# Reading an antibody interface with an MmcQ/YjbR family protein

## The starting design

The starting design is an antibody Fv whose heavy-chain loops rest against a mostly helical face of an MmcQ/YjbR family DNA-binding protein from Amycolatopsis. All structures and binding effects here come from computation rather than measurement.

Target sequence: MLEPAEVRRIAMALPEVTEAGEGTTPCFQVRRRTFAALVADGTRAHLHLKEADVRAAVEEDPAVFSGQIRQRRLLLEVDLATVDPELFRGLTERAWAWRAPRRLADAGGR

Starting design: VH: QVQLVQSGAEVRKPGASVKVSCKASGDIFKVSTVSWVRQAPGQGLEWMGSIIPYFGITAYAQKFQGRVTITADESTSTAYMELSSLRSEDTAIYYCARSRKFLGEFDSWGKGTLVTVSS VL: DIQMTQSPSTLSASIGDRVTITCRASEGISNNLAWYQQKPGKAPKLLIYKASTLQSGAPSRFSGSGSGTDFTLTISSLQPDDFATYYCQQGYKSPLTFGGGTKLEIK

Structure prediction before any mutation:
């Protein structure tokens, strides 16, 4: 189980991340591009991943992961009560790397 | 059915390293989780760590953190486990196992690789 | 870490007996429990997952029950092929942990 504070800690540990939004629905951005958000009053998260990555995660564990359409984009929705924290951290890092400018992703991810 | 073919038995001295391979037959390696579980002589099963090859995401038992490295080569459908700073207590059979869930439900197992650590 | 306690550690039984093996988790794991069978010199084999779902190809005489912390593997009528060691395993959170095993022996 991941609490919203731990999700925030994971996201904010990545380079050049800022938090936007209010209440229990903050989003986490790199250079003003959202890569992660808390939703459903902090019980679920959305990760901005490539469509192939979303499909792979859902196939890996459909009880924890689902595809969600938001603003005509496929996002990974994560059940924070059941997700493994190391898996969530790894996917969050992958979402950041995809949304970050390439120069930053190459430097910060290594 | 998926088969997991492991590399052969190894003998090492204390302080050395060992790297065991696990090759999956078939096309399901991409979305599977590969885990390493060991069993010392006469003892139970002990999880060491796991990898999802598609993502490169790993998790390790804290007991082995810093000594174990799990990797995967998606192009050859092969996972690897390297254990360093070997001790006599590391003498065990090392199994690879496959699942579709990151934590458990190992529906395919390799035959095991015996690693013997002796002076 | 979630500790998995199996009992009994050794069980002697006769062909045809109903056999029950128990597994207790140190904290709630919902239905995230698997059961494995292991014969000497062989790798473990998955029997039950999600506490009660029989793995494809496993004999129907095996069944699992329980949720939360207390789980049971039952063999309805023991067969010669069933003499083995049985392990439970939680898949709720890292690290994955196994029970200590139950060796089922011929009486």
């Amino acid at each position: 189980m991941l609490e919203p504070a731990e999700v925030r800690r994971i996201a904010m540990a990545l380079p050049e991340v800022t938090e936007a939004g209010e209440g229990t629905t903050p989003c986490f951005q790199v250079r003003r591009r959202t890569f992660a958000a808390l939703v459903a009053d902090g019980t679920r998260a959305h990760l901005h991943l490539k469509e192939a990555d979303v499909r792979a995660a859902v196939e890996e564990d459909p009880a924890v992961f689902s595809g969600q359409i938001r603003q005509r984009r496929l996002l990974l929705e994560v059940d924070l009560a059941t997700v493994d924290p190391e898996l969530f951290r790894g996917l969050t890092e992958r979402a950041w790397a995809w949304r970050a400018p390439r120069r930053l992703a190459d430097a910060g991810g290594r | 059915q998926v088969q997991l073919v492991q590399s052969g038995a190894e003998v090492r001295k204390p302080g050395a390293s060992v790297k065991v391979s696990c090759k999956a037959s078939g096309d399901i390696f991409k979305v599977s989780t590969v885990s390493w579980v060991r069993q010392a002589p006469g003892q139970g099963l002990e999880w060491m760590g796991s990898i999802i090859p598609y993502f490169g995401i790993t998790a390790y038992a804290q007991k082995f953190q810093g000594r174990v490295t799990i990797t995967a080569d998606e192009s050859t459908s092969t996972a690897y486990m390297e254990l360093s700073s070997l001790r006599s207590e590391d003498t065990a059979i090392y199994y690879c196992a496959r699942s579709r869930k990151f934590l458990g439900e190992f529906d395919s197992w390799g035959k095991g690789t015996l690693v013997t650590v002796s002076s | 870490d979630i500790q998995m306690t199996q009992s009994p550690s050794t069980l002697s039984a006769s062909i045809g007996d109903r056999v029950t093996i128990t597994c207790r988790a140190s904290e709630g794991i919902s239905n995230n429990l698997a059961w494995y069978q292991q014969k000497p010199g062989k790798a473990p084999k998955l029997l039950i997952y999600k506490a009660s779902t029989l793995q494809s190809g496993a004999p129907s005489r095996f069944s699992g029950s329980g949720s939360g912390t207390d789980f049971t593997l039952t063999i309805s009528s023991l067969q010669p092929d069933d003499f083995a060691t049985y392990y439970c395993q939680q898949g709720y959170k890292s690290p994955l942990t196994f029970g200590g095993g139950t060796k089922l022996e011929i009486k």

Numbering is sequential along each chain. In CDR-H2, heavy-chain Ile52, Tyr54, Phe55 and Ile57 cover a patch built around target Ala56, Ala57, Leu87, Gly90 and Leu91. Acidic residues border it: CDR-H1 meets target Glu59 and Glu60, while CDR-H3 meets target Glu60 and Asp84.

Each step mutates the best design so far and is compared with it. Mutations carry forward only where stated.

## CDR-H2 and its neighbours

Step 1. Heavy-chain Thr33 hydrogen-bonds to target Glu60, heavy-chain Phe55 lies against target Asp53, Ala56, Ala57, Leu91 and Arg94, and heavy-chain Arg100 grazes target Glu59, Glu60 and Asp61. What do Thr33→Gln, Phe55→Asp and Arg100→Phe do together?

Prediction: They are predicted to weaken binding greatly, and no reliable bound arrangement emerges. A carboxylate probably suits the nonpolar patch beside target Asp53 poorly, though any of the mutations could contribute.

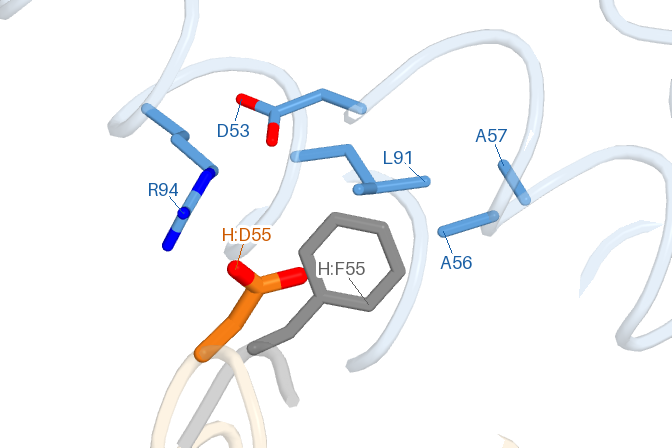
Heavy-chain Phe55→Asp is laid onto the earlier pose, with the old side chain gray, the new one orange, and target Asp53, Ala56, Ala57, Leu91 and Arg94 blue. Here and below, any dashes link polar atoms that lie close in one sampled model; the discussion ignores those that don't recur across predictions.

Step 2. Heavy-chain Ile52 contacts target Glu60 and Leu87, heavy-chain Tyr54 rests on target Asp53 and Ala56 and hydrogen-bonds to the former, and heavy-chain Lys101 brushes target Glu60 and Asp61. What follows from Ile52→Leu, Tyr54→Ser and Lys101→Arg?

Prediction: Binding is predicted to weaken sharply, leaving the antibody's placement uncertain. Losing the tyrosine ring is the most drastic change and a plausible cause, but it is not isolated here.

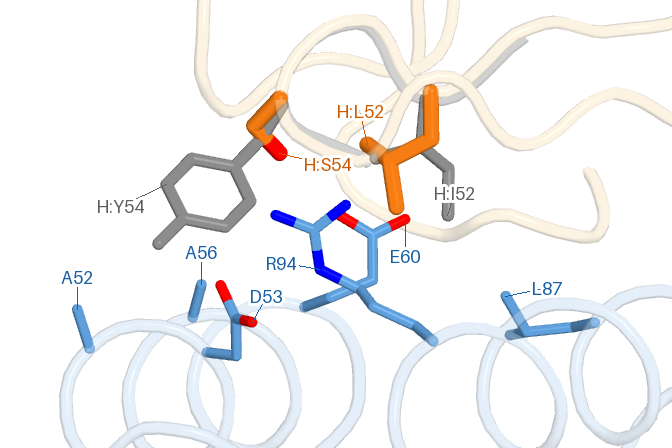
Heavy-chain Tyr54→Ser and Ile52→Leu appear with target Asp53, Ala56, Glu60 and Leu87.

Step 3. What happens when heavy-chain Tyr54→Leu alone replaces the ring that meets target Asp53 and Ala56?

Prediction: This mutation is predicted to weaken binding greatly, with no dependable model of the complex. Leucine is hydrophobic too, so the position probably needs tyrosine's flat ring, its hydrogen-bonding hydroxyl, or both.

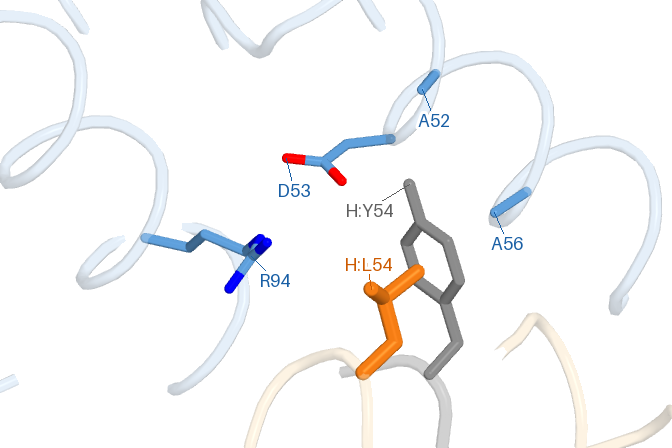
Heavy-chain Tyr54→Leu is shown beside target Ala52, Asp53, Ala56 and Arg94.

Step 4. Heavy-chain Phe55 spans the patch from target Ala56 and Ala57 to Leu91 and Arg94. How does Phe55→Thr fare alone?

Prediction: It is predicted to weaken binding severely, and the new contacts cannot be trusted. Small, polar threonine likely leaves much of this surface uncovered.

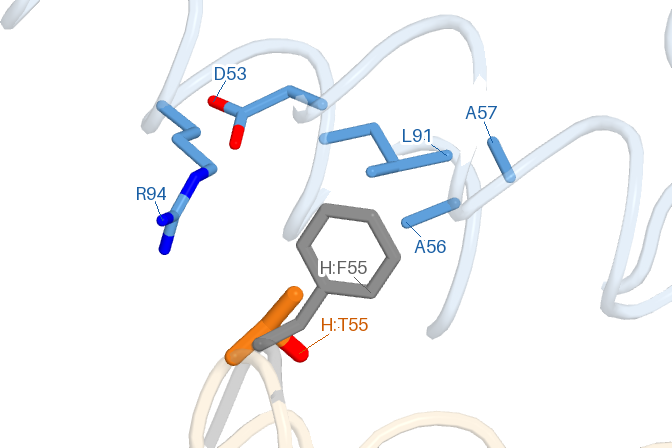
Heavy-chain Phe55→Thr is laid onto the earlier pose among target Asp53, Ala56, Ala57, Leu91 and Arg94.

Step 5. Heavy-chain Thr33 and Tyr54 hydrogen-bond to target Glu60 and Asp53, respectively, while heavy-chain Phe55 covers the nonpolar patch. What is the effect of Thr33→Val, Tyr54→Ile and Phe55→Ile?

Prediction: The set is predicted to weaken binding greatly, without a convincing pose. Both hydroxyls and both rings disappear, suggesting that hydrophobicity alone cannot replace shape and hydrogen bonding.

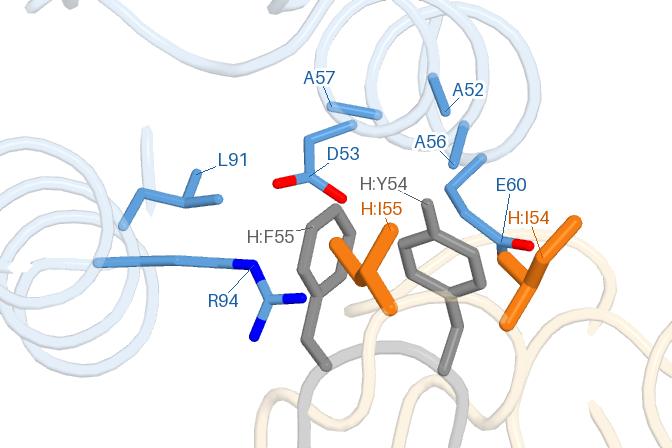
Heavy-chain Phe55→Ile and Tyr54→Ile appear with target Asp53, Ala56, Ala57, Leu91 and Arg94.

Step 6. Heavy-chain Ile52 meets target Glu60 and Leu87, heavy-chain Phe55 covers the patch around target Ala57, and heavy-chain Ile57 lies over target Leu87, Gly90 and Leu91. What comes of Ile52→Met, Phe55→Tyr and Ile57→Leu?

Prediction: Although conservative, these mutations are predicted to weaken binding sharply. No clear pose emerges. The patch may be sensitive to altered branching or an added hydroxyl.

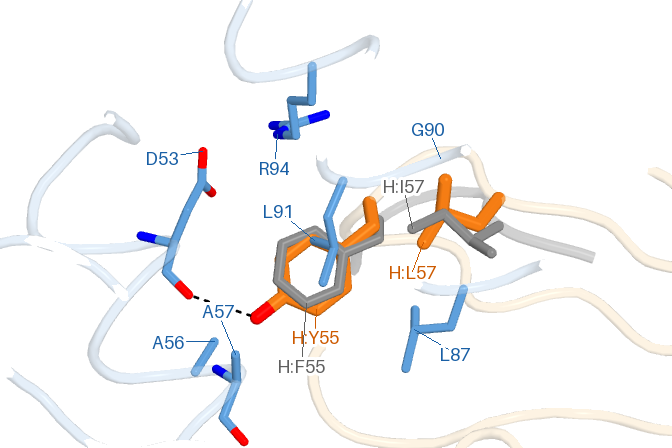
Heavy-chain Phe55→Tyr and Ile57→Leu are drawn with target Ala56, Ala57, Leu87, Gly90 and Leu91.

Step 7. Heavy-chain Phe55 and Ile57 both touch target Leu91, and light-chain Tyr92 just reaches target Ala81. How do heavy-chain Phe55→Tyr and Ile57→Thr fare with light-chain Tyr92→Arg?

Prediction: Binding is again predicted to weaken greatly, and the complex is unresolved. Bringing hydroxyls onto a nonpolar surface may be costly, although the light-chain mutation could also matter.

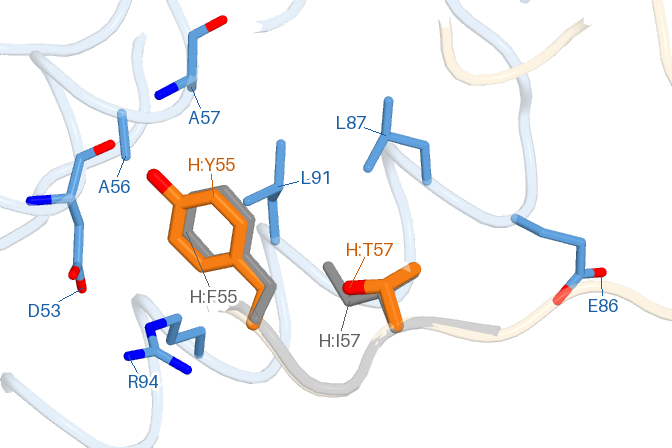
Heavy-chain Phe55→Tyr and Ile57→Thr are laid onto the earlier pose near target Ala56, Ala57, Leu87 and Leu91.

## CDR-H3, CDR-H1 and the acidic rim

Step 8. Heavy-chain Phe102 rests on target Asp84 and Leu87 and makes a backbone hydrogen bond to target Glu60. What does Phe102→Arg do?

Prediction: It is predicted to weaken binding. The arginine only skims target Glu60, and heavy-chain Leu103 loses its packing against target Asp84. A positive charge near acids apparently does not repay the lost contacts here.

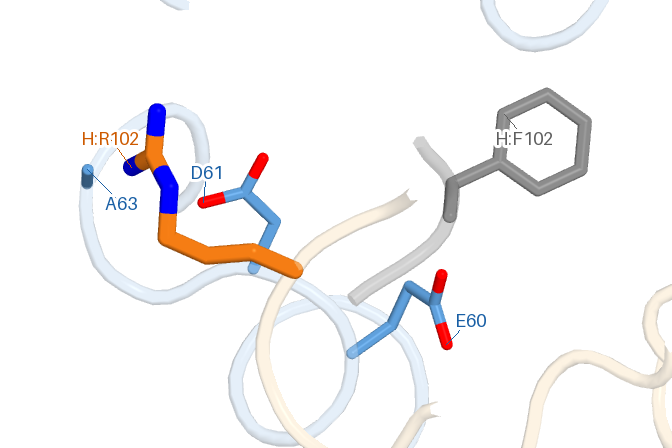
Heavy-chain Phe102→Arg appears with target Glu60, Asp61 and Ala63, the old binder laid onto the new pose.

Step 9. Heavy-chain Ser32 lightly touches target Glu60. What does Ser32→Arg do?

Prediction: This mutation is predicted to strengthen binding, and it joins the best design so far. The arginine makes only glancing contact with target Glu59 and Glu60, so the benefit may come from longer-range attraction to their negative charges.

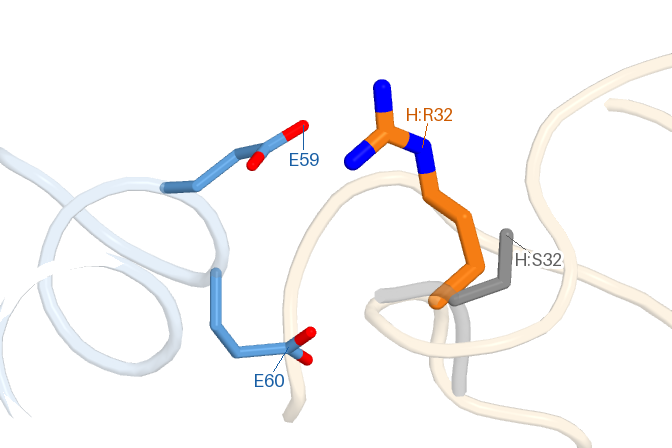
Heavy-chain Ser32→Arg is shown with target Glu59 and Glu60.

Step 10. Heavy-chain Val31 leans on target Glu59, heavy-chain Phe102 engages target Glu60, Asp84 and Leu87, and light-chain Asn32 has no lasting target contact. What follows from heavy-chain Val31→Pro and Phe102→Pro with light-chain Asn32→Glu?

Prediction: The combination is predicted to weaken binding. Heavy-chain Pro31 still meets target Glu59, heavy-chain Pro102 sits against target Glu60 and Asp61, and heavy-chain Thr33 gains a backbone hydrogen bond to target Glu60. The lost phenylalanine contacts or the added negative charge might outweigh that gain.

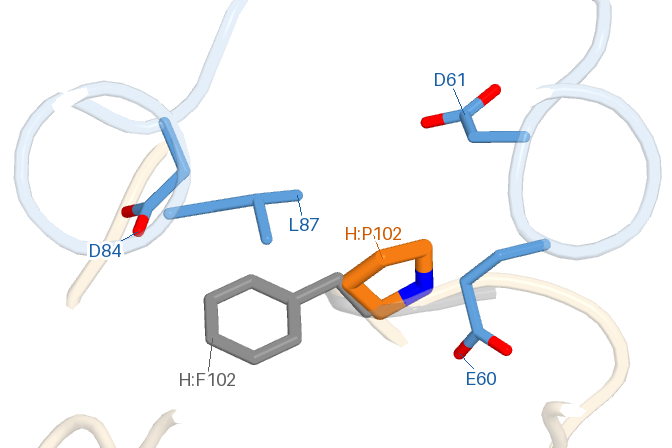
Heavy-chain Phe102→Pro is drawn with target Glu60, Asp61, Asp84 and Leu87.

Step 11. Heavy-chain Ile52 and Phe102 both contact target Glu60 and Leu87, while heavy-chain Leu103 now only grazes target Asp84. How do Ile52→Tyr, Phe102→Leu and Leu103→Ile fare?

Prediction: Binding is predicted to weaken. The tyrosine hydrogen-bonds to target Asp84 and touches target Leu87. The leucine makes a backbone hydrogen bond to target Asp84 and meets target Glu86, while the isoleucine stays marginal. Heavy-chain Phe55 gains a backbone hydrogen bond to target Arg94, but heavy-chain Thr33 loses its bond to target Glu60. The hold on that glutamate may matter more than the new bonds.

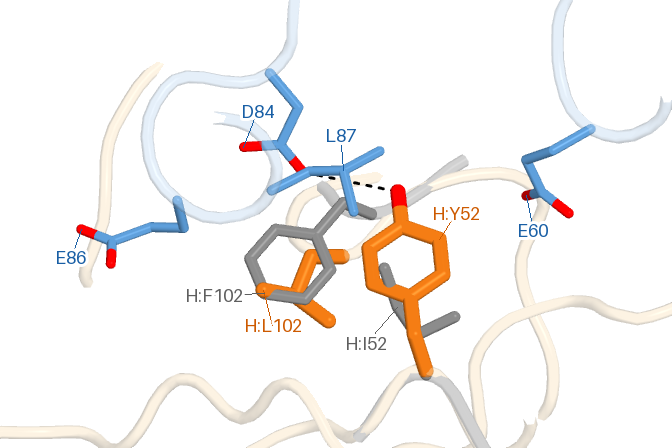
Heavy-chain Phe102→Leu and Ile52→Tyr appear with target Glu60, Asp84, Glu86 and Leu87, the old binder laid onto the new pose.

## Around target Glu60

Step 12. Heavy-chain Thr33 hydrogen-bonds to target Glu60, heavy-chain Ile52 touches target Glu60 and Leu87, and heavy-chain Ile57 covers target Leu87, Gly90 and Leu91. What do Thr33→Ser, Ile52→Thr and Ile57→Ala do?

Prediction: They are predicted to weaken binding greatly, and the antibody cannot be placed reliably. Every replacement is smaller, which probably leaves gaps in the packing.

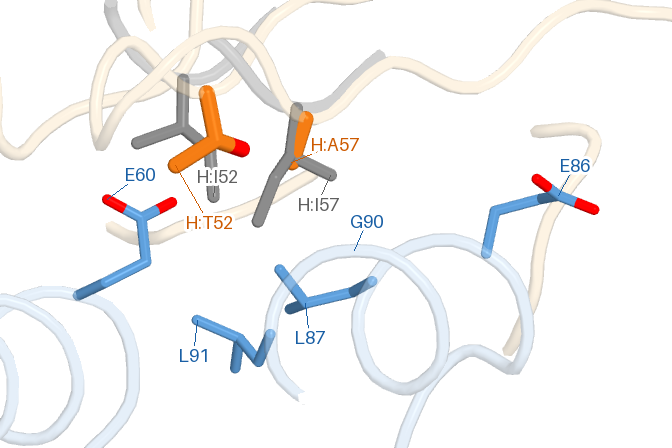
Heavy-chain Ile57→Ala and Ile52→Thr are laid onto the earlier pose beside target Glu60, Leu87, Gly90 and Leu91.

Step 13. Heavy-chain Val31 contacts target Glu59, heavy-chain Ile52 contacts target Glu60 and Leu87, and light-chain Gly91 has no consistent target partner. What comes of heavy-chain Val31→Pro and Ile52→Val with light-chain Gly91→Asp?

Prediction: Together they are predicted to strengthen binding, and all three carry forward. The new valine packs only against target Glu60, and neither the proline nor the aspartate holds a steady target contact. The contacts do not explain the gain.

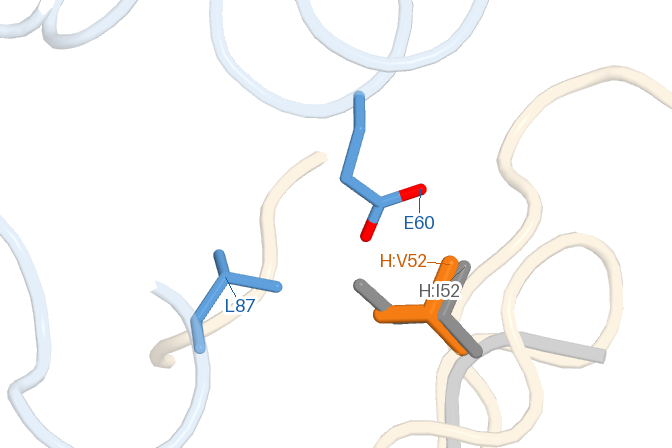
Heavy-chain Ile52→Val is shown with target Glu60 and Leu87.

Step 14. Heavy-chain Lys30 and Ala59 brush target Glu59 and Glu86, respectively, and heavy-chain Tyr54 engages target Asp53 and Ala56. What is the effect of Lys30→Phe, Tyr54→Leu and Ala59→Gly?

Prediction: This set is predicted to weaken binding severely, with no trustworthy pose. The tyrosine mutation did as much alone in step 3, so it may suffice here.

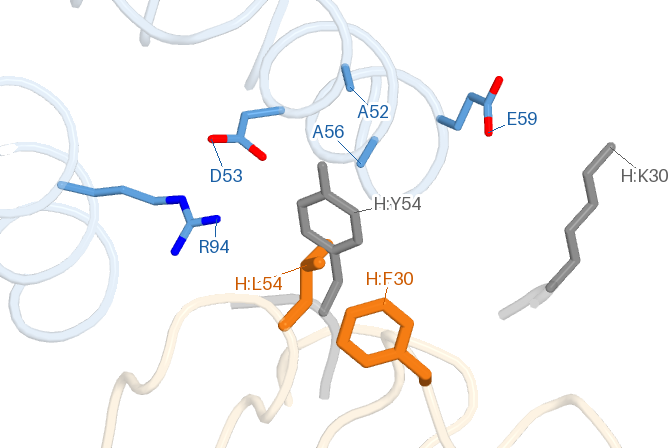
Heavy-chain Tyr54→Leu and Lys30→Phe appear with target Asp53, Ala56, Glu59 and Arg94.

Step 15. Heavy-chain Ser99 has no stable target contact, heavy-chain Phe102 meets target Glu60, Asp84 and Leu87, and heavy-chain Leu103 rests on target Asp84. What follows from Ser99→Gly, Phe102→Pro and Leu103→Arg?

Prediction: Binding is predicted to strengthen, making this the best design so far. The proline lies against target Glu60 and Asp61, and the new arginine both packs and forms a salt bridge with target Asp84. Heavy-chain Arg32 gains a salt bridge to target Glu59, while heavy-chain Lys101 loses its packing against target Asp61. Charge pairing is a plausible reason, though no mutation is isolated. The same proline featured in the setback of step 10, so its context probably matters.

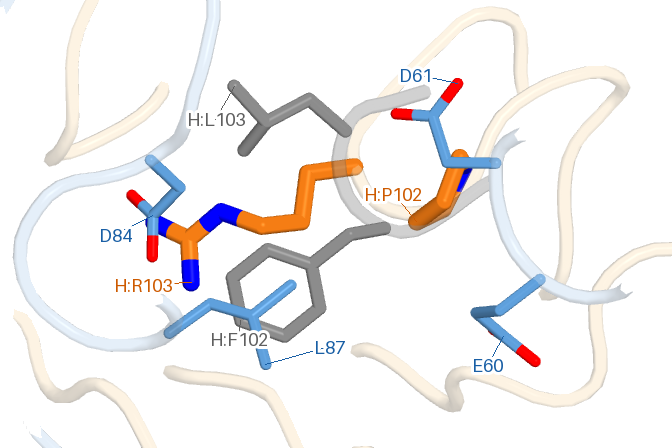
Heavy-chain Phe102→Pro and Leu103→Arg are drawn with target Glu60, Asp61, Asp84 and Leu87.

## The nonpolar patch and its borders

Step 16. Heavy-chain Phe55 and Ile57 cover the patch around target Leu91, and heavy-chain Pro102 touches target Glu60 and Asp61. How do Phe55→Trp, Ile57→Gly and Pro102→Phe fare?

Prediction: They are predicted to weaken binding greatly, leaving the bound geometry in doubt. Tryptophan may crowd the patch, glycine offers no side chain to pack, and phenylalanine may no longer suit the altered CDR-H3.

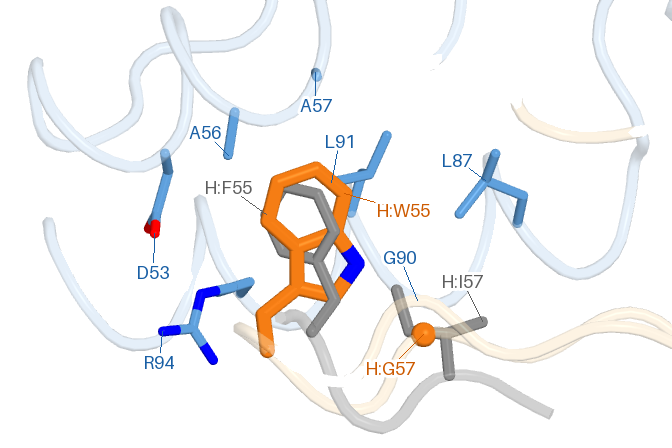
Heavy-chain Phe55→Trp and Ile57→Gly appear with target Ala56, Ala57, Leu87, Gly90 and Leu91.

Step 17. Heavy-chain Ile57 lies over target Leu87, Gly90 and Leu91. What does Ile57→Asp do alone?

Prediction: It is predicted to weaken binding sharply. The aspartate touches target Leu87 and hydrogen-bonds to its backbone, but sits close to the like charge of target Asp84. Heavy-chain Ala59 and Arg103 lose their packing against target Glu86 and Asp84, respectively. Repulsion and reduced nonpolar coverage probably both contribute.

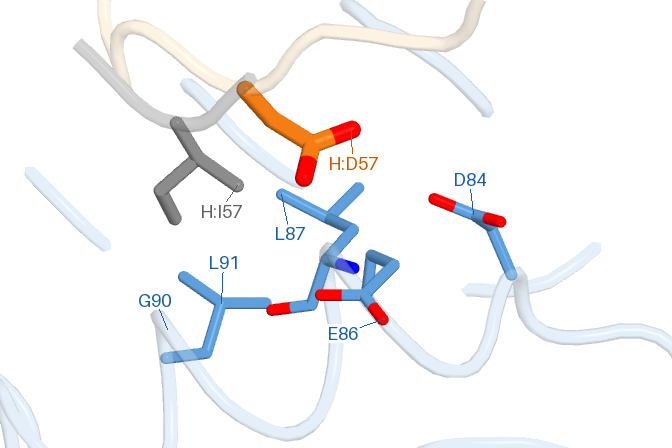
Heavy-chain Ile57→Asp is shown among target Asp84, Glu86, Leu87, Gly90 and Leu91.

Step 18. Heavy-chain Pro31 now just reaches target Glu60. What does Pro31→Ile do?

Prediction: The mutation is predicted to weaken binding. Isoleucine finds no lasting target contact, and heavy-chain Arg32 loses its salt bridge to target Glu59. Proline's restricted backbone may help orient its neighbour.

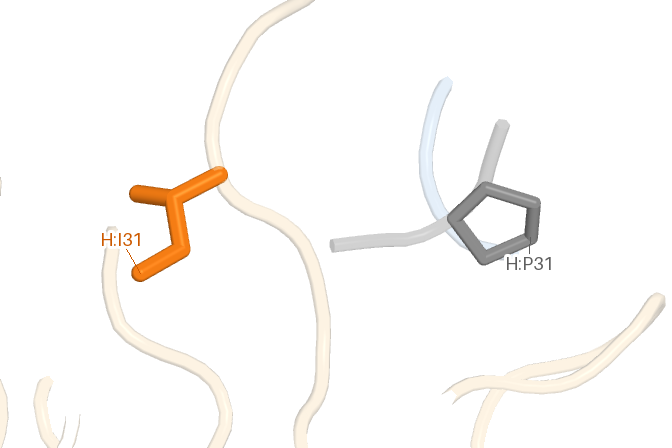
Heavy-chain Pro31→Ile is shown with the old binder laid onto the new pose and no target residue close enough to draw.

## What this target wants from a binder

The best design overall comes from step 15 and is predicted to bind far more strongly than the start, with a confidently modelled interface. It carries heavy-chain Val31→Pro, Ser32→Arg, Ile52→Val, Ser99→Gly, Phe102→Pro and Leu103→Arg, plus light-chain Gly91→Asp.

Final design: VH: QVQLVQSGAEVRKPGASVKVSCKASGDIFKPRTVSWVRQAPGQGLEWMGSIVPYFGITAYAQKFQGRVTITADESTSTAYMELSSLRSEDTAIYYCARGRKPRGEFDSWGKGTLVTVSS VL: DIQMTQSPSTLSASIGDRVTITCRASEGISNNLAWYQQKPGKAPKLLIYKASTLQSGAPSRFSGSGSGTDFTLTISSLQPDDFATYYCQQDYKSPLTFGGGTKLEIK

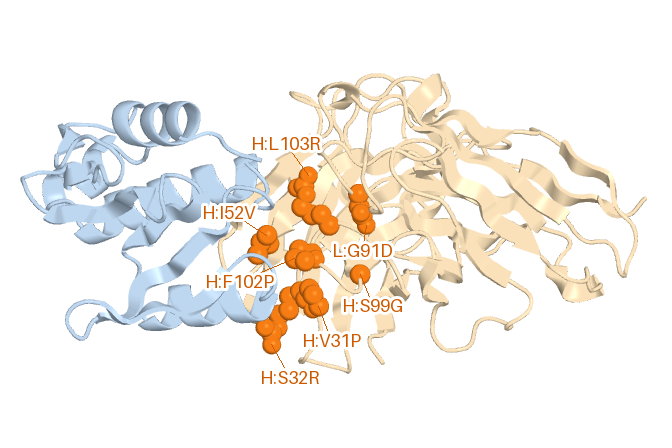
The final complex shows the target in pale blue, the binder in pale orange, and side chains that differ from the start as orange spheres.

The predictions favor a closely fitted CDR-H2 core: heavy-chain Tyr54 bonding to target Asp53, heavy-chain Phe55 laying its ring across the nonpolar patch, and heavy-chain Ile57 covering target Leu87, Gly90 and Leu91. Target Glu60 is held by hydrogen bonds from heavy-chain Thr33 and the Arg32 backbone, with compact heavy-chain Val52 and Pro102 packed alongside.

At the rim, they favor positive side chains that reach a particular acid, with heavy-chain Arg32 pairing with target Glu59 and heavy-chain Arg103 with target Asp84. Heavy-chain Pro31 appears to support the first pair.

They argue against replacing the core rings with aliphatic or small polar side chains, putting an acid at heavy-chain position 57, or adding arginine where it sacrifices packing, as at heavy-chain position 102. Even similar residues in the core, tried only in combination, are predicted to bind much more weakly.